# Substitutions at the edge-strand interface of a minibinder against a yeast exoribonuclease-domain protein

## The starting design and how it sits

The target is an exoribonuclease phosphorolytic domain-containing protein from Pichiaceae, possibly shown as a single domain. Every structure and every outcome below is computed by a model, not measured at the bench.

Target sequence: MSSININTGILEQVDGSCIFQINSTKIISSVTGPIESSRIKNEIPTRAYLDINIIPEKGVSSTRESLLETKLNKILKPMINLNLYPRQSIQIVIQVLKSGEFRDYSITELSTIVNCVYISLLNSGISLKSSFLSSCCVILQNNEIKLNPTIDDLKSCKSNHIAVFNLKNAKTDELIYCDSLGSFSDDQFFKVLNYCATDIEHNNEFIRKSIANTIEKDYIWKFQ

The binder is a minibinder of 63 residues.

Starting design: SDPHYIVMRNGKIERISFDPSEENRLTIMLDGDTLYMDYNGYEYTFRRDDDGVFRLESRRRIN

Backbone model:
Amino acid sequence: MSSININTGILEQVDGSCIFQINSTKIISSVTGPIESSRIKNEIPTRAYLDINIIPEKGVSSTRESLLETKLNKILKPMINLNLYPRQSIQIVIQVLKSGEFRDYSITELSTIVNCVYISLLNSGISLKSSFLSSCCVILQNNEIKLNPTIDDLKSCKSNHIAVFNLKNAKTDELIYCDSLGSFSDDQFFKVLNYCATDIEHNNEFIRKSIANTIEKDYIWKFQ
Amino acid sequence: SDPHYIVMRNGKIERISFDPSEENRLTIMLDGDTLYMDYNGYEYTFRRDDDGVFRLESRRRIN
């Protein structure tokens, strides 16, 4: 089982926030909004504008972060009830605290970002169409599937994979996003999807318990 | 060599075909009733029918 650490509501000046760490990857995200768009060109009469900014662990944002922002935008757009917030913006800022992978790869980082942003959106109270989570894995040279790969696993694998599923009633429902690179068969691909779906369902249980414990603590403090 | 279909049932992919002997670059993205797929230099767009099966709507090469 992967080591997961979650803290929510950790930034007072935003509407939702989360620090999410899994193994060697640590992400902080913040959600501000819905607010009036700061730029009239970003104002959409029928829905909210998603303003996504990913800040790398070291250095300045590059085309790598722009690609991740584009992928994240496409993952989030169908998952947020954007139509409830016309002419407004939802600002999502993500800071990579620890990448846990070389910049040639982007699956453990993106997978952790998806989960961190999901929790930040929940913490912010923004309306979602469904819950969603990500998992990632590799197929090793011995054809074994390994969830949450290390840097060494990524360098030596036959293929690497990231998947995002939505959930209904604590079960994975639809594949929302998948990115796969390398050598794999049809059967291996379906095993990858099943391993990721199972990992997502397991982590969902853990995340829900972690959020519930935080809410209970906040409630007790507020009424004492 | 080309993926000919994507069968998704009960919200999950049940069948897709590709060539395991080569390096595969596969991206799948679902947006409601439209599924976008980038596969080995081709862009595919699939549309969900009344039975919930995604059927190919368009294909084009990425240049």
């Amino acid at each position: 089982m992967s080591s997961i650490n979650i803290n929510t509501g950790i930034l007072e000046q935003v509407d939702g926030s989360c620090i999410f760490q899994i193994n060697s990857t640590k992400i902080i995200s913040s959600v501000t909004g819905p607010i009036e768009s700061s730029r009239i060109k970003n104002e959409i009469p029928t829905r909210a504008y998603l303003d996504i900014n990913i800040i790398p662990e070291k250095g300045v944002s590059s085309t790598r972060e722009s690609l991740l922002e584009t992928k994240l935008n496409k993952i989030l757009k169908p998952m947020i009830n954007l139509n409830l917030y016309p002419r407004q913006s939802i600002q999502i800022v993500i800071q990579v605290l620890k990448s846990g992978e070389f910049r040639d790869y982007s699956i453990t980082e993106l997978s952790t970002i998806v989960n961190c942003v999901y929790i930040s959106l929940l913490n912010s109270g923004i309306s979602l169409k469904s819950s969603f989570l990500s998992s990632c894995c590799v197929i090793l040279q011995n054809n074994e599937i390994k969830l949450n790969p290390t840097i060494d696993d990524l360098k030596s694998c036959k293929s690497n994979h990231i998947a995002v599923f939505n959930l209904k009633n604590a079960k994975t429902d639809e594949l929302i996003y998948c990115d796969s690179l390398g050598s794999f068969s049809d059967d291996q691909f379906f095993k990858v999807l099943n391993y990721c779906a199972t990992d997502i369902e397991h982590n969902n249980e853990f995340i829900r318990k972690s959020i519930a414990n935080t809410i209970e603590k906040d409630y007790i403090w507020k009424f004492q | 060599s080309d993926p000919h279909y994507i069968v998704m049932r009960n919200g999950k992919i049940e069948r897709i075909s590709f060539d395991p002997s080569e390096e595969n670059r596969l991206t799948i993205m679902l947006d409601g009733d439209t599924l976008y797929m980038d596969y080995n230099g081709y862009e595919y767009t699939f549309r969900r029918d009344d039975d919930g099966v995604f059927r190919l709507e368009s294909r084009r090469r990425i240049n």

The binder's third strand runs beside the target strand around I176 to S180. Binder residues L26, I28 and L30 pair with it through backbone hydrogen bonds to S180, C178 and I176, while T27 hydrogen-bonds to D179. On the nonpolar side, binder I13 sits against the target's L175, F190 and L193, and L26 covers F189. M29 lies along K74 and Y177. At one end, the binder's loop from F18 to N24 meets the target's loop from G182 to S185; at the other, binder R48 forms a salt bridge with the target's E174.

## F18M

Binder F18, in the loop, rests on the target's F184, S185, D186 and F189, and its backbone hydrogen-bonds to D186. The substitution to methionine is predicted to be neutral, and the working design stays as it is. M18 keeps only a light touch on D186. Methionine is still a sizeable nonpolar side chain, which may be why the lost contacts cost so little.

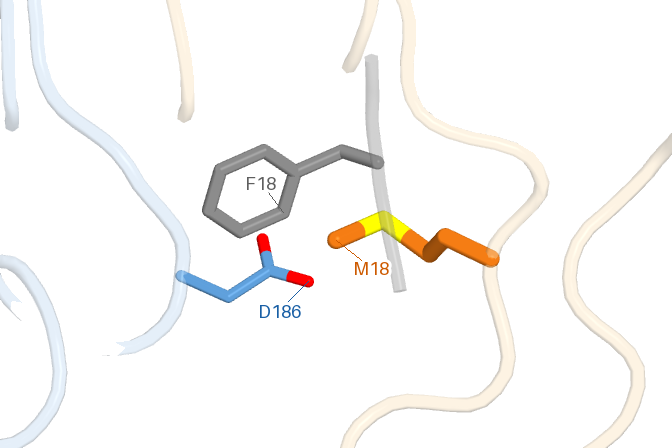
F18M beside the target's D186, with the old side chain gray, the new one orange and the target's residues blue. Only one of the repeated predictions is pictured each time, with dashes for its possible hydrogen bonds; the text goes by what most predictions agree on, which may be fewer bonds.

## L26E, L30F and R48K

These three substitutions fall on the binder's strands. L26 covers the target's F189, L30 lies on E174 and I176, and R48 pairs with E174. Together they are predicted to diminish binding greatly, and the variant is dropped. The model settles on no reliable placement for it, so its contacts cannot be read. Placing a charged glutamate where leucine met F189 is a plausible contributor, but the three effects cannot be separated.

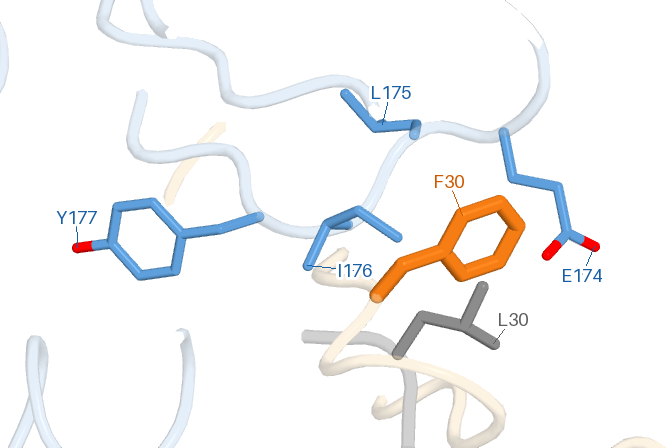
L30F, with the target's E174, L175, I176 and Y177.

## F18S

Position 18 is tested again in the starting design, this time with serine replacing the phenylalanine that covers the target's F184 and F189. The variant ranks far worse and is set aside. S18 only grazes D186, much as M18 does, so that contact does not distinguish the two. The likelier difference is that serine is small and polar where methionine is nonpolar. Nearby, binder E23 loses L181 and N24 loses its side-chain hydrogen bond to the backbone of G182, although R25 gains a salt bridge with D179.

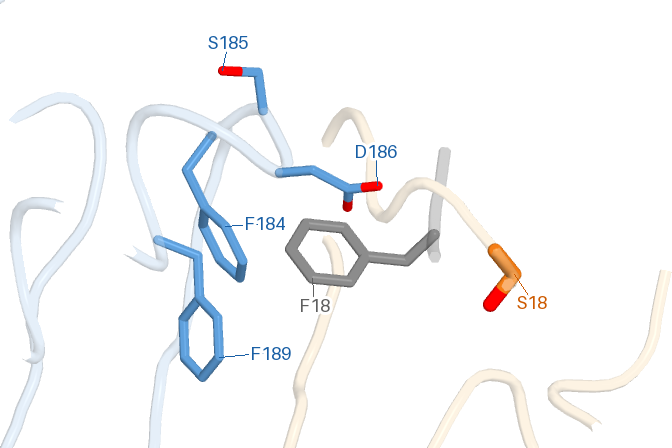
F18S, with the target's F184, S185, D186 and F189.

## E23P, L30M and R48E

Binder E23 lies against the target's L181 and G182, L30 against E174 and I176, and R48 is bonded to E174 by charge. The combined variant is expected to reduce affinity, and the working design is kept. M30 holds its backbone pairing and still covers I176, but P23 makes only slight contact with G182 and S183. E48 has no lasting partner, as expected of a negative side chain facing the negative E174. How much each substitution contributes remains open.

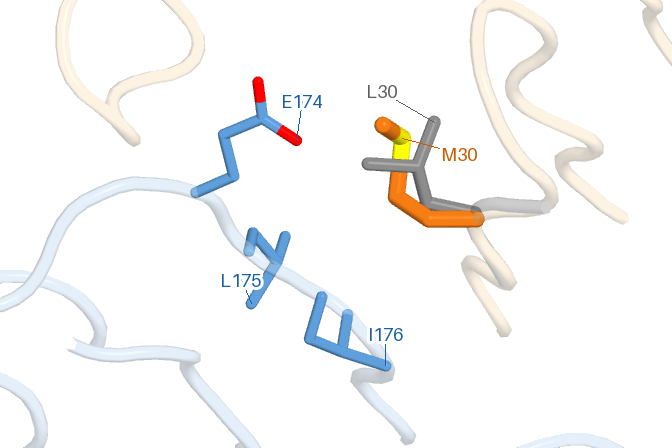
L30M, with the target's E174, L175 and I176.

## P20L

Binder P20 sits in the loop, touching the target's S185 and hydrogen-bonding to S183 through its backbone. Leucine here is predicted to boost binding by a wide margin, and P20L is carried forward. L20 gives up that hydrogen bond but covers F184, S185 and D186. F18 retreats to a light touch on D186, while K12 reaches F165 and L26 reaches F184. The gain probably reflects leucine's larger nonpolar side chain against F184.

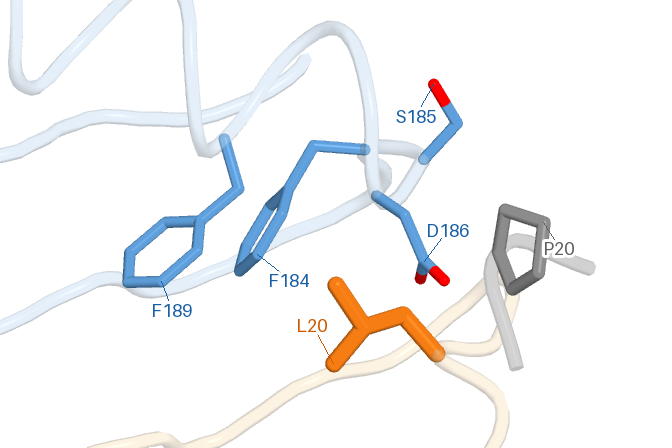
P20L, with the target's F184, S185, D186 and F189.

## E22T, N24F and D31L

In the new working design, binder E22 hydrogen-bonds to the target's S183. N24 pairs with G182 through its backbone, while its side chain bonds to the backbones of G182 and F184. D31 only grazes P78. Changing all three is predicted to be strongly deleterious, so none is retained. F24 keeps the backbone pairing and its contact with F184, and L31 now covers P78, yet the polar bonds from positions 22 and 24 are gone. Phenylalanine and threonine do not replace them, which may explain part of the loss.

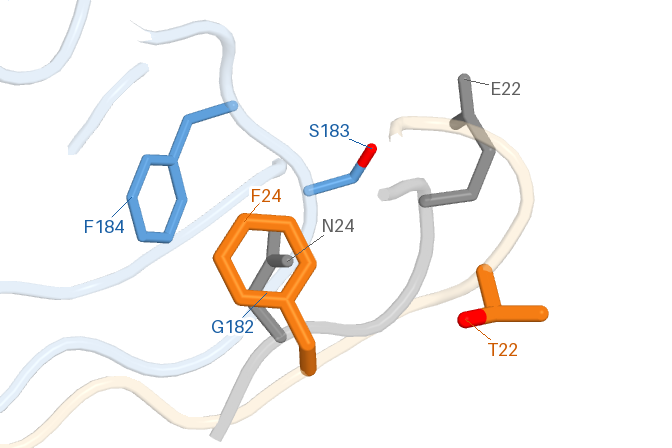
N24F and E22T, with the target's G182, S183 and F184.

## I28A

Binder I28, in the middle of the third strand, pairs with the target's C178 through its backbone and covers F189 with its side chain. Its replacement by alanine ranks far worse and is not adopted. The backbone pairing survives, but A28 no longer reaches F189, and K12 and L26 also lose contacts. Because this is a single substitution, the loss can be assigned to position 28: alanine is probably too small to fill the space beside F189.

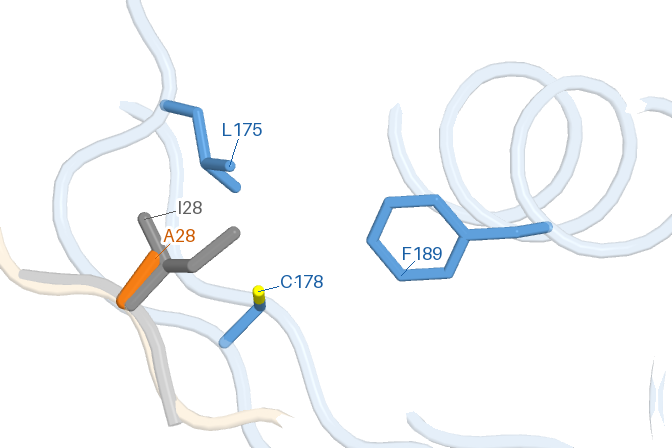
I28A, with the target's L175, C178 and F189.

## I16F, L20D and M29L

Binder I16 touches the target's D186, L20 covers F184, S185 and D186, and M29 lies on K74, I75 and Y177. The triple variant is predicted to bind worse, leaving the working design in place. D20 only skims S183 and F184, L29 keeps K74 alone, and F16 merely brushes D186. F18 regains D186 and F189, without rescuing the variant. Aspartate is charged and poorly suited to F184, though the result cannot be pinned on it alone.

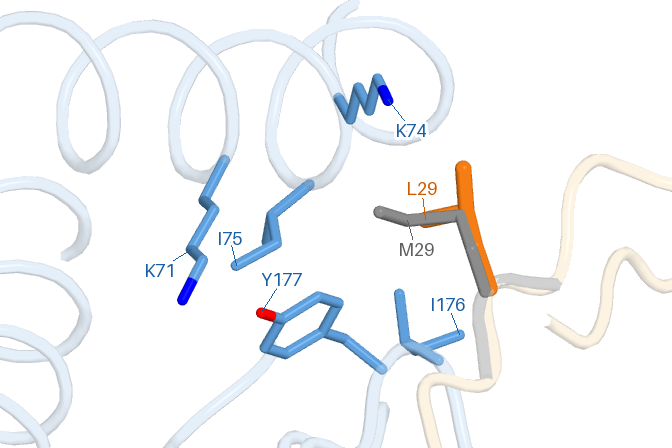
M29L, with the target's K71, K74, I75, I176 and Y177.

## G11E, I16S and D31N

Binder G11 pairs with the target's L175 through its backbone, I16 touches D186, and D31 barely meets P78. Together these substitutions are predicted to diminish binding severely, and they are discarded. E11 loses the backbone pairing and lies on K171, but also comes near the like-charged E201. S16 has no lasting contact, while N31 behaves as D31 did. The lost pairing and the repulsion near E201 are reasonable suspects, not proven causes.

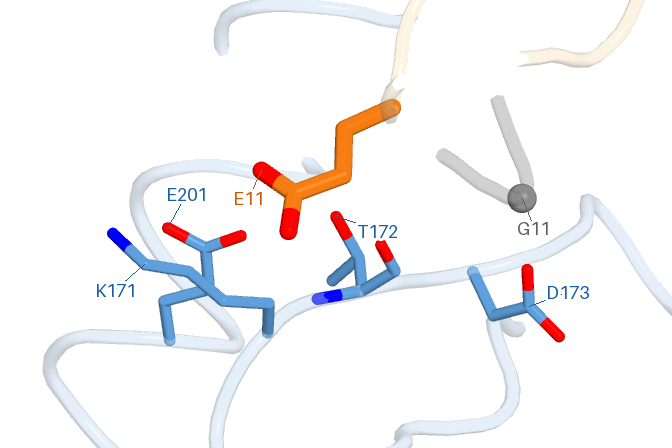
G11E, with the target's K171, T172, D173 and E201.

## S21D, E22K and N24Y

All three positions lie in the binder loop facing the target's G182 to F184: S21 touches it lightly, E22 hydrogen-bonds to S183, and N24 bonds to G182 and F184. The variant ranks worse, and the working design is unchanged. Y24 retains only its backbone pairing with G182, and K22 loses the bond to S183. R25 gains D179 but comes close to the like-charged K71. The missing polar bonds fit the decline, without showing which substitution matters most.

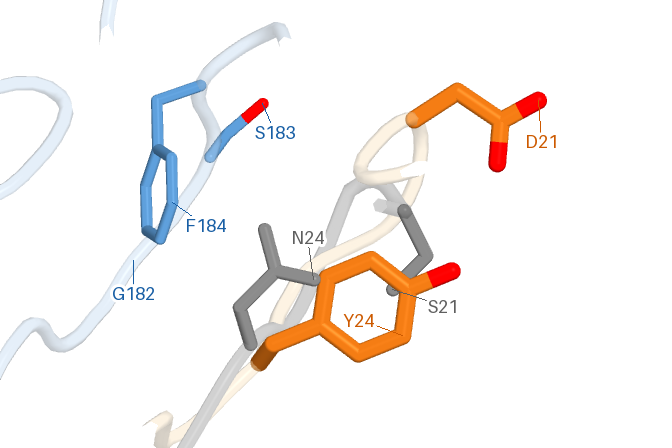
N24Y and S21D, with the target's G182, S183 and F184.

## K12H, I13V and N24M

Binder K12 lies along the target's F165 and N194, I13 fills a patch made by L175, F189, F190 and L193, and N24 holds G182 and F184. This combination is expected to reduce affinity markedly and goes no further. H12 bonds to N194 but leaves F165, and V13 keeps only F190 and L193. M24 retains its backbone pairing and F184, not its side-chain hydrogen bonds. Valine is smaller than isoleucine, which may account for the thinner cover, but the three changes remain entangled.

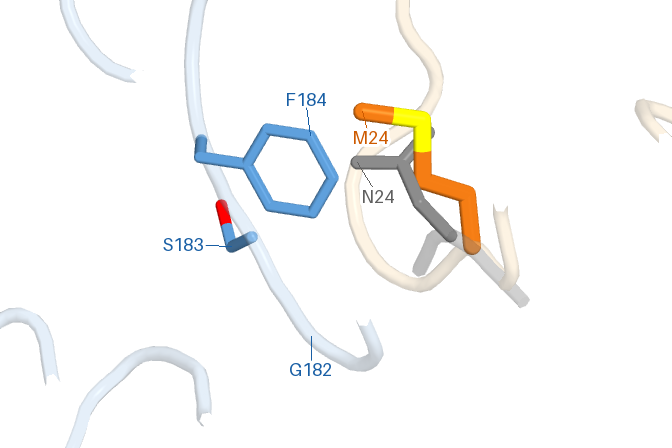
N24M, with the target's G182, S183 and F184.

## S21Y

Taken alone, binder S21 makes only light contact with the target's G182, S183 and F184. Tyrosine is predicted to be neutral here, and serine stays. Y21 gains a backbone pairing with F184, while neighbouring L20 loses D186. These changes may offset each other; the contacts give no firmer explanation.

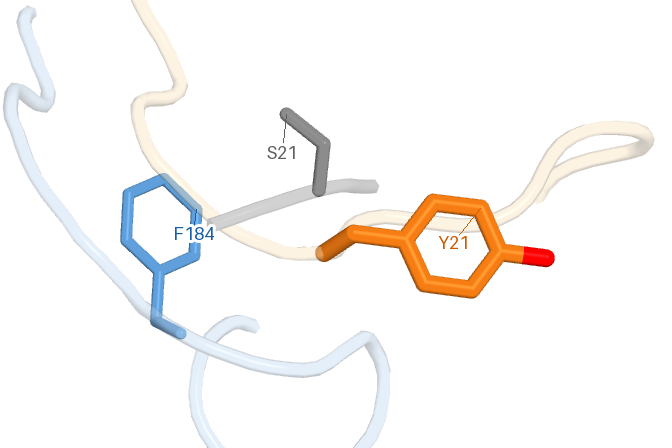
S21Y, with the target's F184.

## M29K

Binder M29 lies across the target's K74, I75 and Y177. Lysine in its place is predicted to be highly deleterious, and methionine is kept. K29 loses these contacts and sits near K74, another positive charge. Repulsion, together with the loss of a nonpolar side chain, is the likely reason, and here no other substitution clouds the reading.

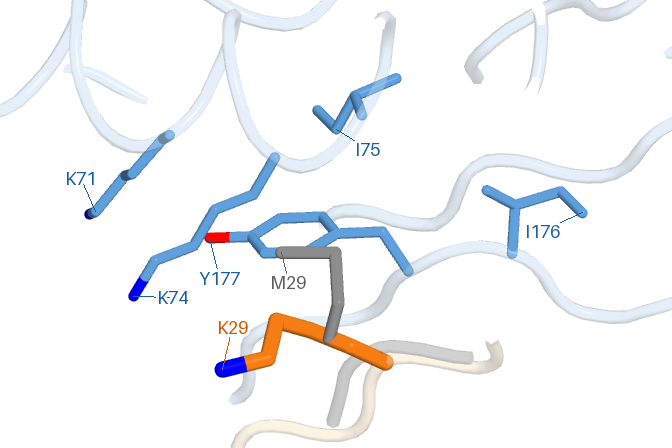
M29K, with the target's K71, K74, I75, I176 and Y177.

## L20A, L30E and R48N

Binder L20 covers the target's F184, S185 and D186, L30 lies on E174, L175 and I176, and R48 holds E174 in a salt bridge. The variant is predicted to bind far worse and is rejected. A20 still meets F184 and S185, and F18 moves back onto the same region. At the other end, E30 sits near the like-charged E174, and N48 has no steady partner. Added repulsion and a lost salt bridge around E174 could explain much of this, but the variant does not isolate them.

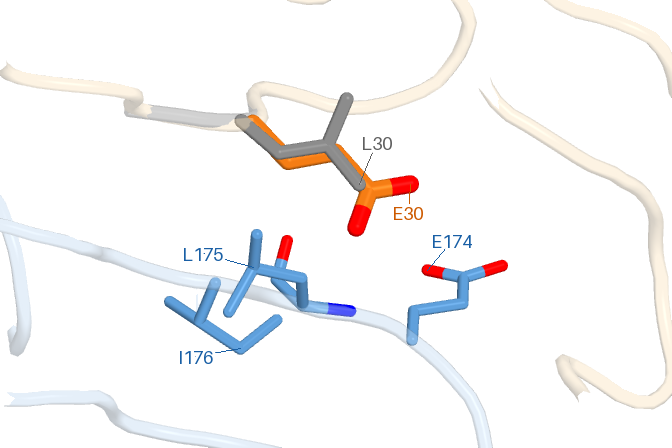
L30E, with the target's E174, L175 and I176.

## K12R, F18K and L30F

Binder K12 touches the target's F165 and N194, F18 grazes D186, and L30 covers E174, L175 and I176. As a set, these substitutions rank far worse, so the working design stands. R12 actually adds hydrogen bonds to T172 and N194, and K18 grazes D186 just as F18 did. F30 keeps L175 and I176 but not E174, and R48 loses its salt bridge there. That lost charge pairing is one possible reason; new hydrogen bonds at position 12 evidently do not compensate.

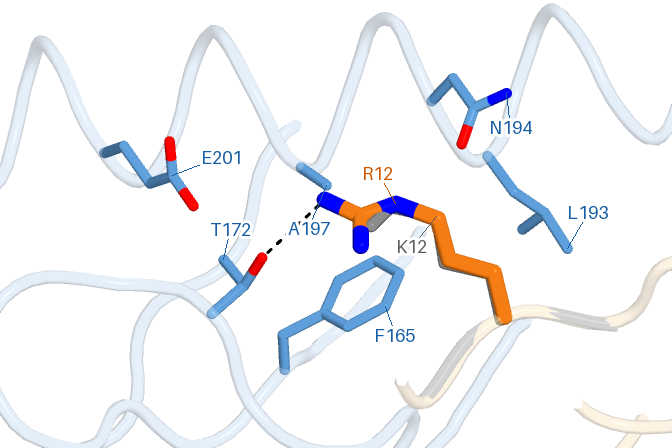
K12R, with the target's F165, T172, L193, N194, A197 and E201.

## I16L, E22N and E23D

Binder I16 touches the target's D186, E22 hydrogen-bonds to S183, and E23 only brushes G182. Together the three substitutions are predicted to be beneficial, and all are carried forward. L16 now rests on F190, while N22 and D23 make light contact with the G182 region. Leucine against phenylalanine is a sound nonpolar match and may drive the gain, although no variant tests it alone. The bond from E22 is lost, so it is not indispensable in this combination.

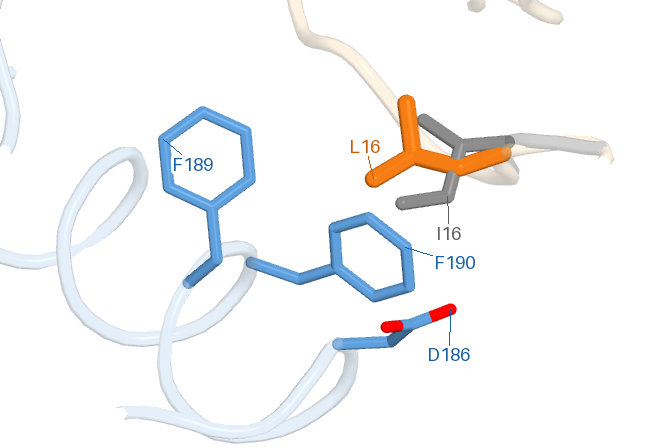
I16L, with the target's D186, F189 and F190.

## E14W

Binder E14, on the second strand, barely reaches the target's F190. Tryptophan is predicted to bind worse and is left out. W14 touches F190 no more than E14 did, so its large aromatic surface seems to go unused. Elsewhere, S21 loses its backbone pairing with F184, and N24 loses its side-chain bond to G182. Why a change at position 14 should disturb the loop is not clear from the contacts.

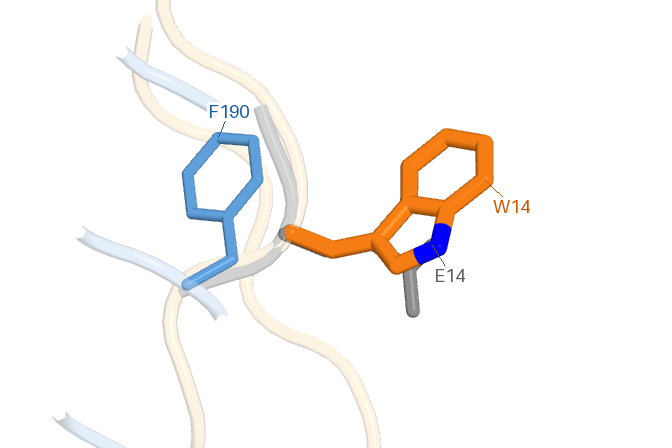
E14W, with the target's F190.

## L20P

In the working design, binder L20 covers the target's F184, S185, D186 and F189, and its backbone hydrogen-bonds to D186. Restoring proline is predicted to diminish binding greatly, so leucine remains. P20 only skims F184, S185 and D186, and the pairing of G11 with L175 disappears, along with K12's contacts. Proline's smaller nonpolar side chain probably covers this patch less well.

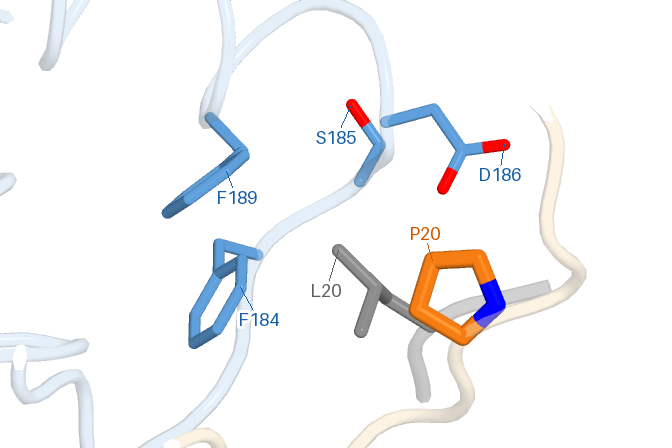
L20P, with the target's F184, S185, D186 and F189.

## The final design

The best design overall carries I16L, P20L, E22N and E23D, and is predicted to bind much better than the starting design.

Final design: SDPHYIVMRNGKIERLSFDLSNDNRLTIMLDGDTLYMDYNGYEYTFRRDDDGVFRLESRRRIN

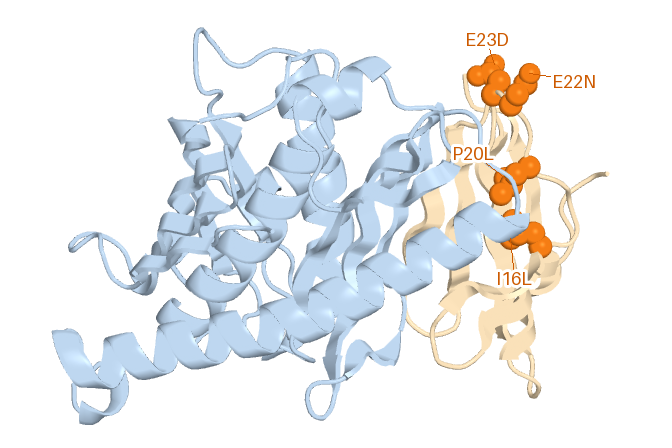
The whole final complex, target pale blue and binder pale orange, with side chains that differ from the start as orange spheres.

## What this target wants from a binder

The predictions favor a nonpolar face against the target's F184, F189 and F190. Binder position 20 is the clearest case: leucine beats proline in both directions, and alanine or aspartate appears only in variants that rank worse. Position 28 needs a side chain larger than alanine. Position 18 tolerates methionine but not serine, at least while proline occupies position 20. Leucine at 16 and isoleucine at 13 look suitable, on evidence from combined changes.

Charge matters at the other end. Near K74, position 29 favors methionine and should not be lysine. Near E174, arginine at 48 and leucine at 30 are the safest choices, since every variant that alters them ranks worse, though always alongside other changes. In the loop, asparagine at 24 serves G182 and F184 with polar bonds that phenylalanine, tyrosine and methionine do not reproduce, again only in combinations. Extra bulk is no gain in itself: tyrosine at 21 changes little, and tryptophan at 14 is predicted to hurt.